The target was the bacterial twitching motility protein PilT.

Target sequence: MKLLLDTHAFLWWITGSEHLSEPARAAIADGANEVYFSAASGWELAIKASLGRVVLPDALEEFMSEQLATNGFDVLPIHLRHALGVRGLPDLHRDPFDRILIAQAIAEGMSLVSGDPRITQYRADVLW

Starting nanobody, numbered sequentially along the chain: EVQLVESGGGLVQAGDSLRLSCTASGRTRFIEGMAWFRQAPGKEREFVSVIIWKDGRTDYADSVRGRFSISADSAKNTVYLQMNSLKPEDTAVYYCAVLELALDPPLDDPSEYQHWGQGTQVTVSS

In silico complex, binder last:
């Protein structure tokens, strides 16, 4: 399977947090799966760090590069079709970072790893 | 793994002061802050205070604000709690916990914290 991590799932994976569900942990750990980290999650972390809403190291770019390499996660860039795909999503959820992740998961045929019950109301395949 | 060792608890009189400390060791690379919680007999573990390494931001439970002061030596993964004007209702086991990388963390929620010390008893007699 191709897995797209939401931002919380990524942080919970790298810290070994119990917040990450057992099915999500098993899926991310399975070497048969391809795991993606979206540039949109990187953007979310950067914005929220400037707002004091995240607890992250000061050298964020170096930290992210190291963690992506160590965990073997691929970076999923934001393509125009992802951004425009947000237009077709129902107005069930207003967080723009979640909406772009949902659009990416649908467009790329990925399973979105997220514990947010509001995301299950979209057409995306959600793993939790 | 992360190990936490608290110290500084004891038996004191109402109005006295105590200073608690806690040092984290082991896998410390993801630690970005530390917090104190406490648990009185028959009650749930409650938030006391937190400090975040990056900006030195602190927060306190309303019941201790103005009496307790949190400080840290982040290079040594060590946190301190200065407890002044102690009251019998401050009697509890005090636990330290590490705050790791997090997005929008509810800092006063014990479920946010994965690693805890064994606790140190603070008893305040009237």
């Amino acid at each position: 399977m191709k897995l797209l991590l939401d931002t919380h799932a990524f942080l919970w994976w790298i810290t070994g947090s119990e917040h990450l569900s057992e099915p999500a942990r098993a899926a991310i750990a399975d070497g048969a799966n391809e795991v993606y980290f979206s540039a949109a999650s990187g953007w979310e972390l950067a914005i929220k760090a400037s707002l004091g809403r995240v607890v992250l190291p000061d050298a964020l770019e170096e930290f992210m590069s190291e963690q992506l390499a160590t965990n073997g996660f691929d970076v999923l860039p934001i393509h125009l079709r992802h951004a425009l795909g947000v237009r077709g999503l129902p107005d069930l959820h207003r967080d723009p970072f979640d909406r772009i992740l949902i659009a990416q998961a649908i467009a790329e045929g990925m399973s979105l790893v997220s514990g947010d019950p509001r995301i299950t109301q979209y057409r995306a395949d959600v793993l939790w | 793994e992360v190990q936490l060792v608290e110290s500084g608890g004891g038996l004191v009189q109402a109005g006295d002061s105590l200073r608690l400390s806690c040092t984290a060791s082991g896998r410390t690379r993801f630690i970005e802050g530390m917090a104190w919680f406490r648990q009185a007999p028959g009650k749930e573990r409650e938030f006391v205070s937190v400090i975040i390494w990056k900006d030195g931001r602190t927060d306190y439970a309303d019941s201790v604000r103005g009496r307790f002061s949190i400080s840290a030596d982040s290079a040594k993964n060590t946190v301190y709690l200065q407890m002044n004007s102690l009251k019998p209702e401050d009697t509890a086991v005090y636990y330290c916990a590490v705050l790791e990388l997090a997005l929008d963390p509810p800092l006063d929620d014990p479920s946010e914290y994965q690693h805890w010390g064994q606790g140190t008893q603070v008893t305040v007699s009237s």

All structures and binding outcomes were computed from models of the complex, not measured.

The first design changed binder glutamate 32, in CDR1, to valine, which was predicted to tighten binding. Both side chains lay against target Val55, Leu56 and Pro57, a nonpolar stretch that probably suited valine better than a charged group. Binder Leu101 also gained target Leu11, while binder Lys54 lost target Asp58. Val32 was carried forward.

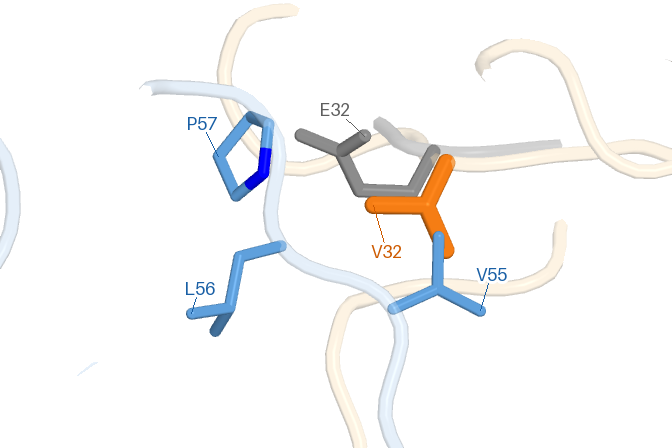
Glutamate 32 to valine beside target Val55, Leu56 and Pro57, with the old side chain gray, the new one orange and target residues blue. These views use one predicted model apiece and draw its polar contacts as dashes; the text counts only contacts that most of the models share.

Following replacement of alanine 102 with tryptophan in CDR3, modelled binding was much weaker than in the best design so far. Alanine had only grazed the target, whereas tryptophan rested on target Val55 and formed a backbone hydrogen bond with it. However, the binder shifted, trading contacts with target Thr15 and Gly52 for salt bridges to Glu62 and Glu66. The large ring may have been difficult to accommodate.

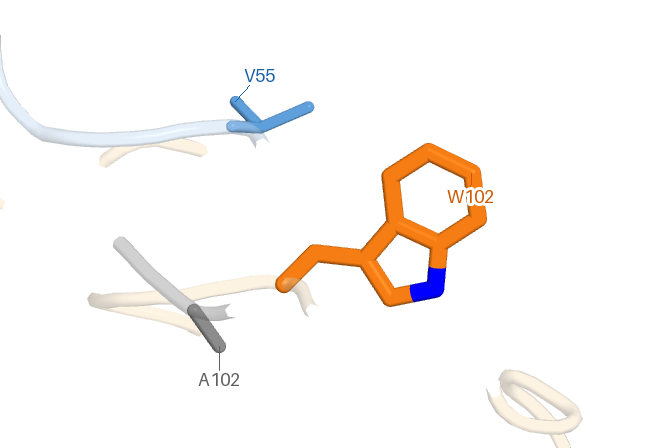
Alanine 102 to tryptophan beside target Val55, with the old binder superimposed on the new pose.

Replacing arginine 29 with lysine, phenylalanine 30 with asparagine and arginine 57 with tyrosine yielded a far weaker predicted grip. No reliable binding arrangement emerged. Binder Phe30 had covered target Thr15 and Phe63, and binder Arg57 had hydrogen-bonded to the target's Gly52 backbone. Either loss could have mattered, but the replacements were not tested separately.

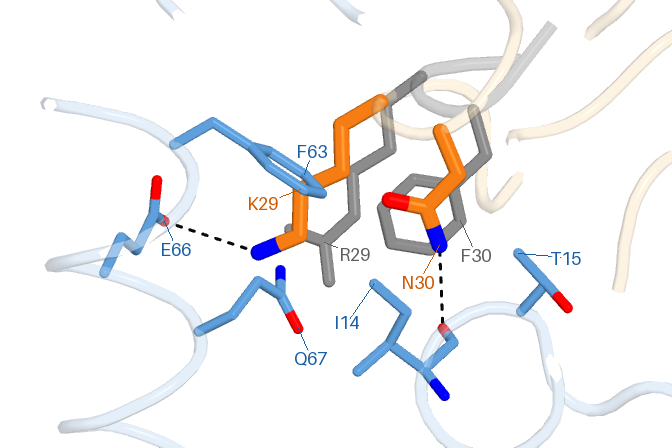
Phenylalanine 30 to asparagine and arginine 29 to lysine near target Ile14, Thr15, Phe63, Glu66 and Gln67.

Changing arginine 27 to serine in CDR1 was expected to weaken binding. Arginine had hydrogen-bonded to the backbone of target Thr15, which serine was apparently too short to reach. Binder Val32 and Leu101 also lost some packing.

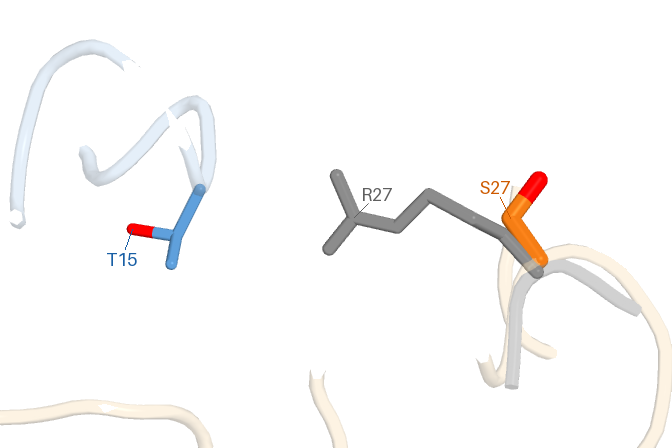
Arginine 27 to serine near target Thr15.

After phenylalanine 30 was changed to leucine, valine 32 to glutamine and aspartate 104 to glutamate, the binder was predicted to bind more weakly. Each kept its partners, including the salt bridges from position 104 to target Lys48 and Arg53. Elsewhere, binder Arg27 lost its hydrogen bond to target Thr15, and binder Leu101 exchanged target Leu11 for Leu56. The contacts did not single out a cause.

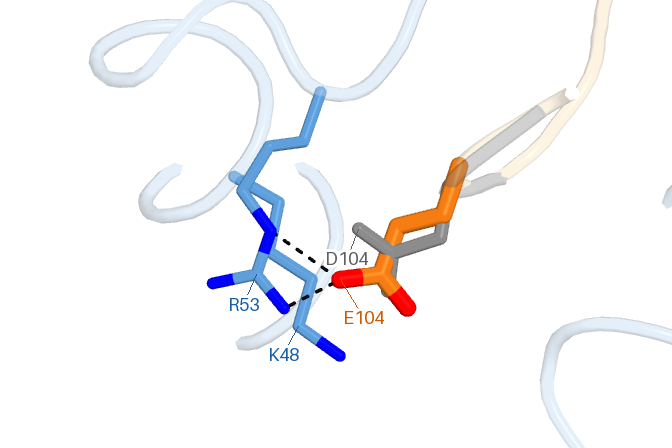
Aspartate 104 to glutamate beside target Lys48 and Arg53.

Three CDR3 replacements, alanine 102 to valine, leucine 103 to phenylalanine and aspartate 104 to glycine, gave a firmer modelled grip than the best design so far. Val102 lay against target Val55 and made a backbone hydrogen bond to it. Phe103 kept target His8 and Val54 while exchanging Thr7 and Lys48 for the hydrophobic Leu11 and Trp12. Gly104 gave up the salt bridges to target Lys48 and Arg53.

The binder also shifted, bringing its Arg27 to target Glu66 and its Arg29 to target Glu62. Improved nonpolar packing plausibly outweighed the lost charge pairs, although no single replacement could be credited from this design. All three were carried forward.

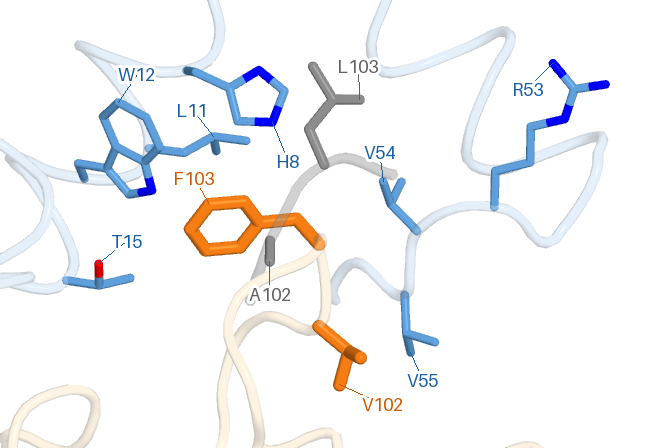
Leucine 103 to phenylalanine and alanine 102 to valine among target His8, Leu11, Trp12, Val54 and Val55.

Changing glutamate 112 to leucine in CDR3 made little difference to predicted binding. Hydrogen bonds to target Ser17 and His19 gave way to a marginal contact with Thr15, suggesting that those bonds added little overall. Glu112 was retained.

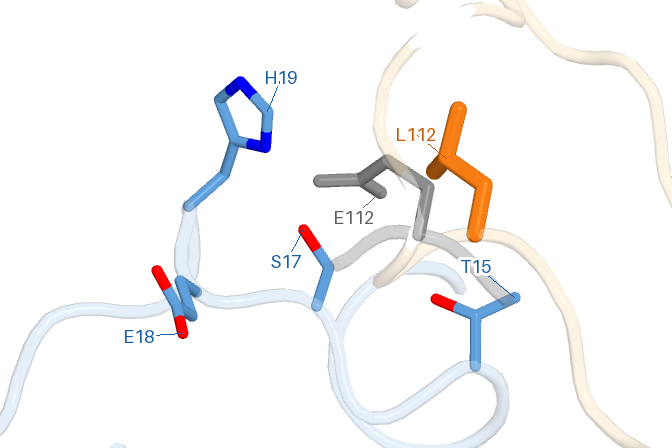
Glutamate 112 to leucine near target Thr15, Ser17, Glu18 and His19.

Following replacement of phenylalanine 30 with tryptophan, computed binding was much weaker. Phenylalanine had sat among target Pro57, Ala59, Glu62 and Phe63, and tryptophan exchanged Ala59 for Glu66. Binder Arg29, Glu100 and Phe103 all lost packing, suggesting that the larger ring disturbed the fit beyond its own site.

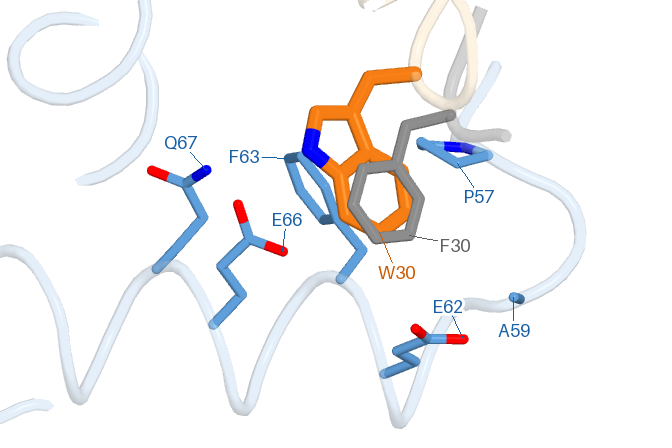
Phenylalanine 30 to tryptophan among target Pro57, Ala59, Glu62, Phe63 and Glu66.

Returning phenylalanine 103 to leucine yielded a binder predicted to grip less firmly. Leucine kept target Leu11 but lost His8, Trp12 and Val54. This isolated replacement supported a contribution from Phe103, whose broad ring probably filled the site more completely.

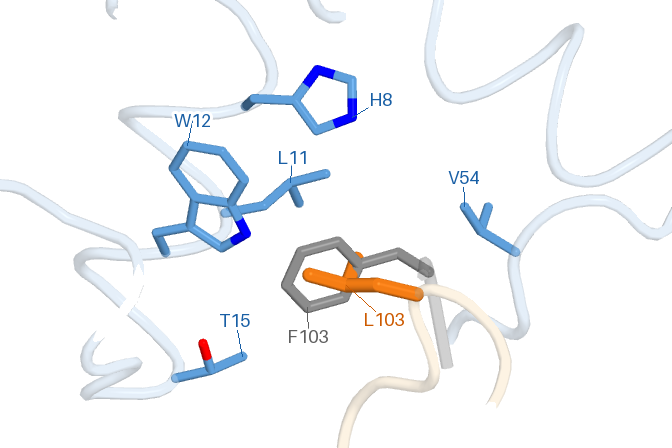
Phenylalanine 103 to leucine near target His8, Leu11, Trp12 and Val54.

Shortening glutamine 114 to asparagine in CDR3 was expected to weaken binding. Glutamine had rested against target Thr15, whereas asparagine made no lasting contact, so reach appeared to matter. Binder Glu100 also lost target Phe63, although binder Leu101 gained target Leu11.

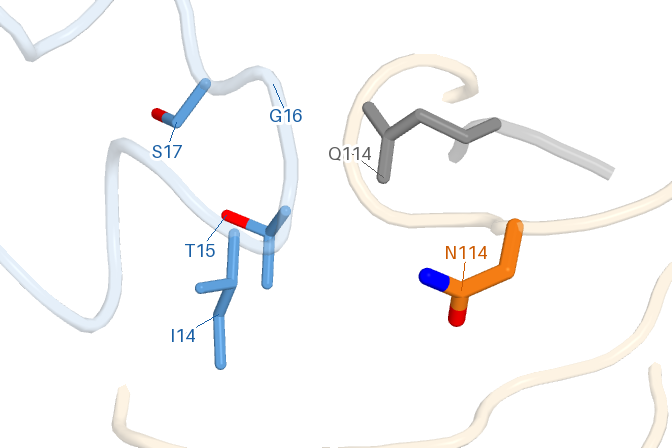
Glutamine 114 to asparagine near target Ile14, Thr15, Gly16 and Ser17.

With phenylalanine 30 changed to lysine, the binder was predicted to bind far more weakly. Lysine only brushed target Pro57, and binder Arg27 lost its salt bridge to target Glu66. Despite the acidic target residues nearby, a flexible charged chain seemed a poor substitute for the ring against target Pro57 and Phe63.

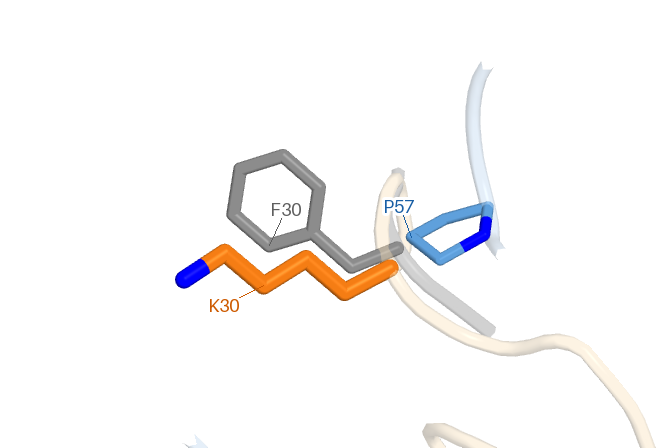
Phenylalanine 30 to lysine near target Pro57, with the old binder superimposed on the new pose.

Replacing phenylalanine 30 with valine, phenylalanine 103 with aspartate and serine 111 with histidine produced a much weaker modelled grip. The binder could not be placed with confidence. Ser111 had touched target Glu18, but the likelier causes were the removal of both rings and the introduction of a charge where Phe103 had met target Leu11 and Trp12.

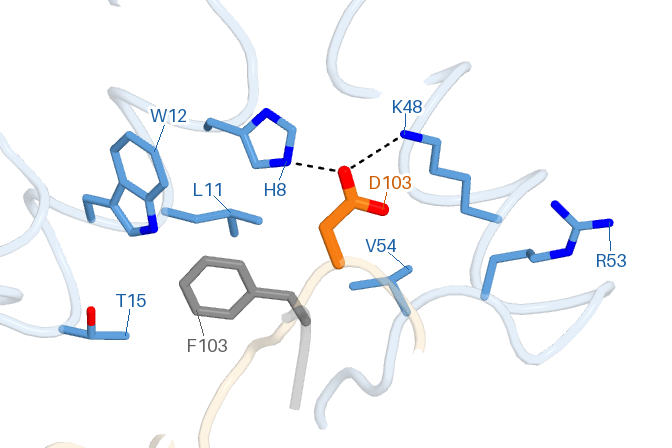
Phenylalanine 103 to aspartate near target His8, Leu11, Trp12 and Val54.

Changing lysine 54 to glutamate, glutamate 100 to aspartate and leucine 101 to valine was predicted to weaken binding greatly. The charge reversal in CDR2 removed a salt bridge to target Asp58 and may have introduced repulsion. Binder Asp100 and Val101 both kept target Phe63, but Val101 exchanged Ile14 for Thr15 and Leu56. Binder Arg29 also lost its salt bridge to target Glu66. The individual effects remained unresolved.

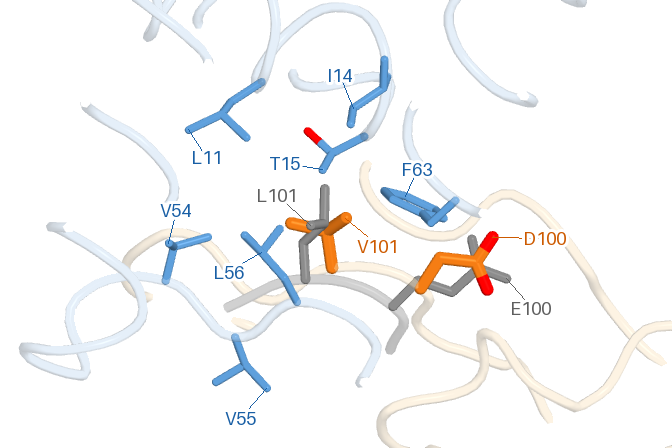
Leucine 101 to valine and glutamate 100 to aspartate near target Ile14, Thr15, Leu56 and Phe63.

Following replacement of arginine 57 with isoleucine, glutamate 100 with arginine and leucine 101 with isoleucine, computed binding was far weaker. Position 57 lost only a faint contact with target Val55. Binder Arg100 left target Phe63 to hydrogen-bond with the Ile14 backbone, while binder Ile101 kept Ile14 and Phe63 and added Thr15 and Leu56. These contacts did not readily explain so large a decline.

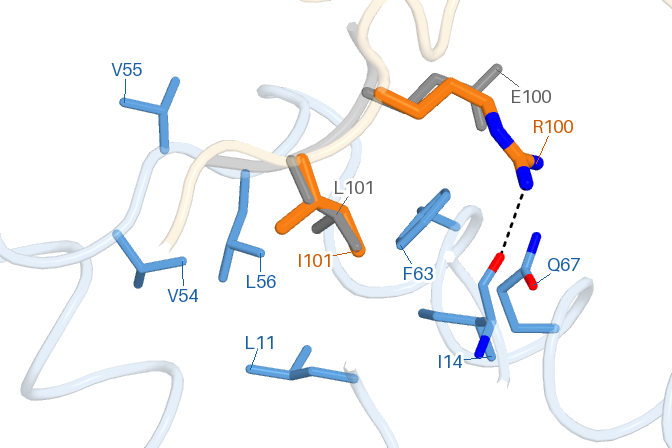
Leucine 101 to isoleucine and glutamate 100 to arginine near target Ile14, Leu56 and Phe63.

Replacing valine 32 with methionine, proline 105 with valine and serine 111 with threonine yielded a far looser predicted grip, with no dependable model of the complex. Methionine may have crowded target Val55 and Pro57, where valine had fitted. Binder Pro105 had only skimmed target Trp12 and His19, but might have helped to shape CDR3. Neither explanation was tested alone.

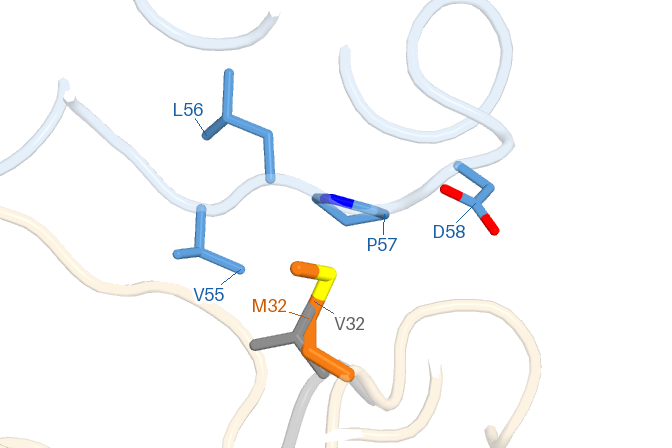
Valine 32 to methionine near target Val55, Leu56, Pro57 and Asp58.

Changing phenylalanine 30 to tyrosine, lysine 54 to arginine and glutamate 100 to leucine was expected to make binding much weaker. Binder Tyr30 gained a hydrogen bond to target Glu66 but lost Ala59 and Glu62. Binder Arg54 preserved the salt bridge to target Asp58, while binder Leu100 lost target Phe63. The lost packing may have outweighed the new bond.

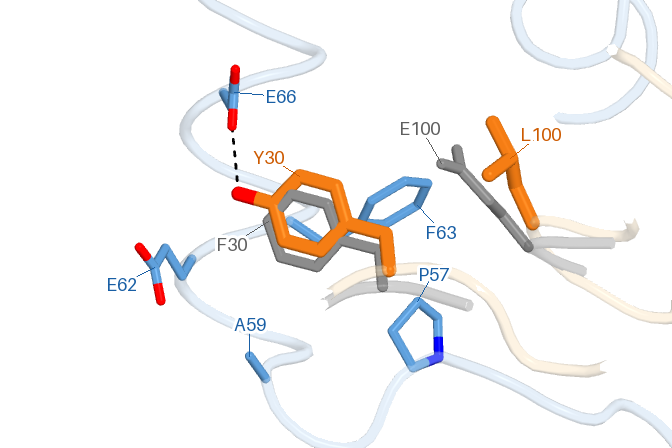
Phenylalanine 30 to tyrosine and glutamate 100 to leucine near target Pro57, Ala59, Glu62, Phe63 and Glu66.

The best design overall carried Val32, Val102, Phe103 and Gly104. It was predicted to bind far better than the starting nanobody, with moderate confidence in the modelled interface.

Its sequence was: EVQLVESGGGLVQAGDSLRLSCTASGRTRFIVGMAWFRQAPGKEREFVSVIIWKDGRTDYADSVRGRFSISADSAKNTVYLQMNSLKPEDTAVYYCAVLELVFGPPLDDPSEYQHWGQGTQVTVSS

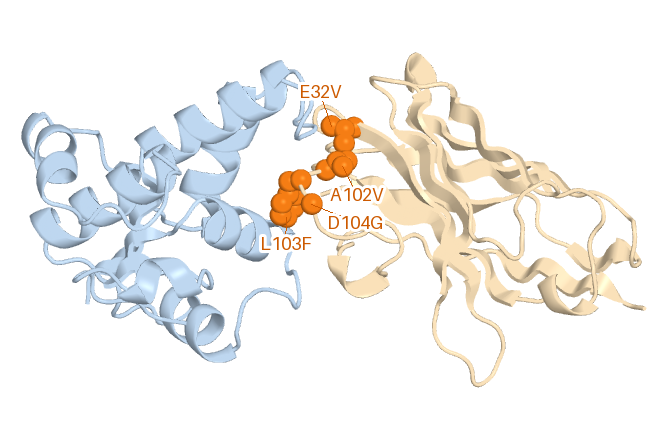
The whole final complex, with the target pale blue, the binder pale orange and side chains differing from the start as orange spheres.

The predictions favored a closely fitted hydrophobic core. This comprised binder Phe30 against target Pro57 and Phe63, binder Phe103 against target His8, Leu11, Trp12 and Val54, and compact valines at binder positions 32 and 102 against target Val55. Binder Leu101 covered target Ile14 and Phe63, and binder Gln114 reached target Thr15. Around this core, binder Arg27, Arg29 and Lys54 paired with the target's acidic Glu66, Glu62 and Asp58, although their separate contributions in this pose were not established. The hydrogen bonds of binder Glu112 appeared dispensable, as did the salt bridges of Asp104 once its neighbors had changed.

The predictions disfavored tryptophan at binder position 30 or 102, lysine at 30, leucine in place of Phe103 and a shorter side chain at 114. Every design that replaced Phe30 fared worse, making it the clearest residue to preserve.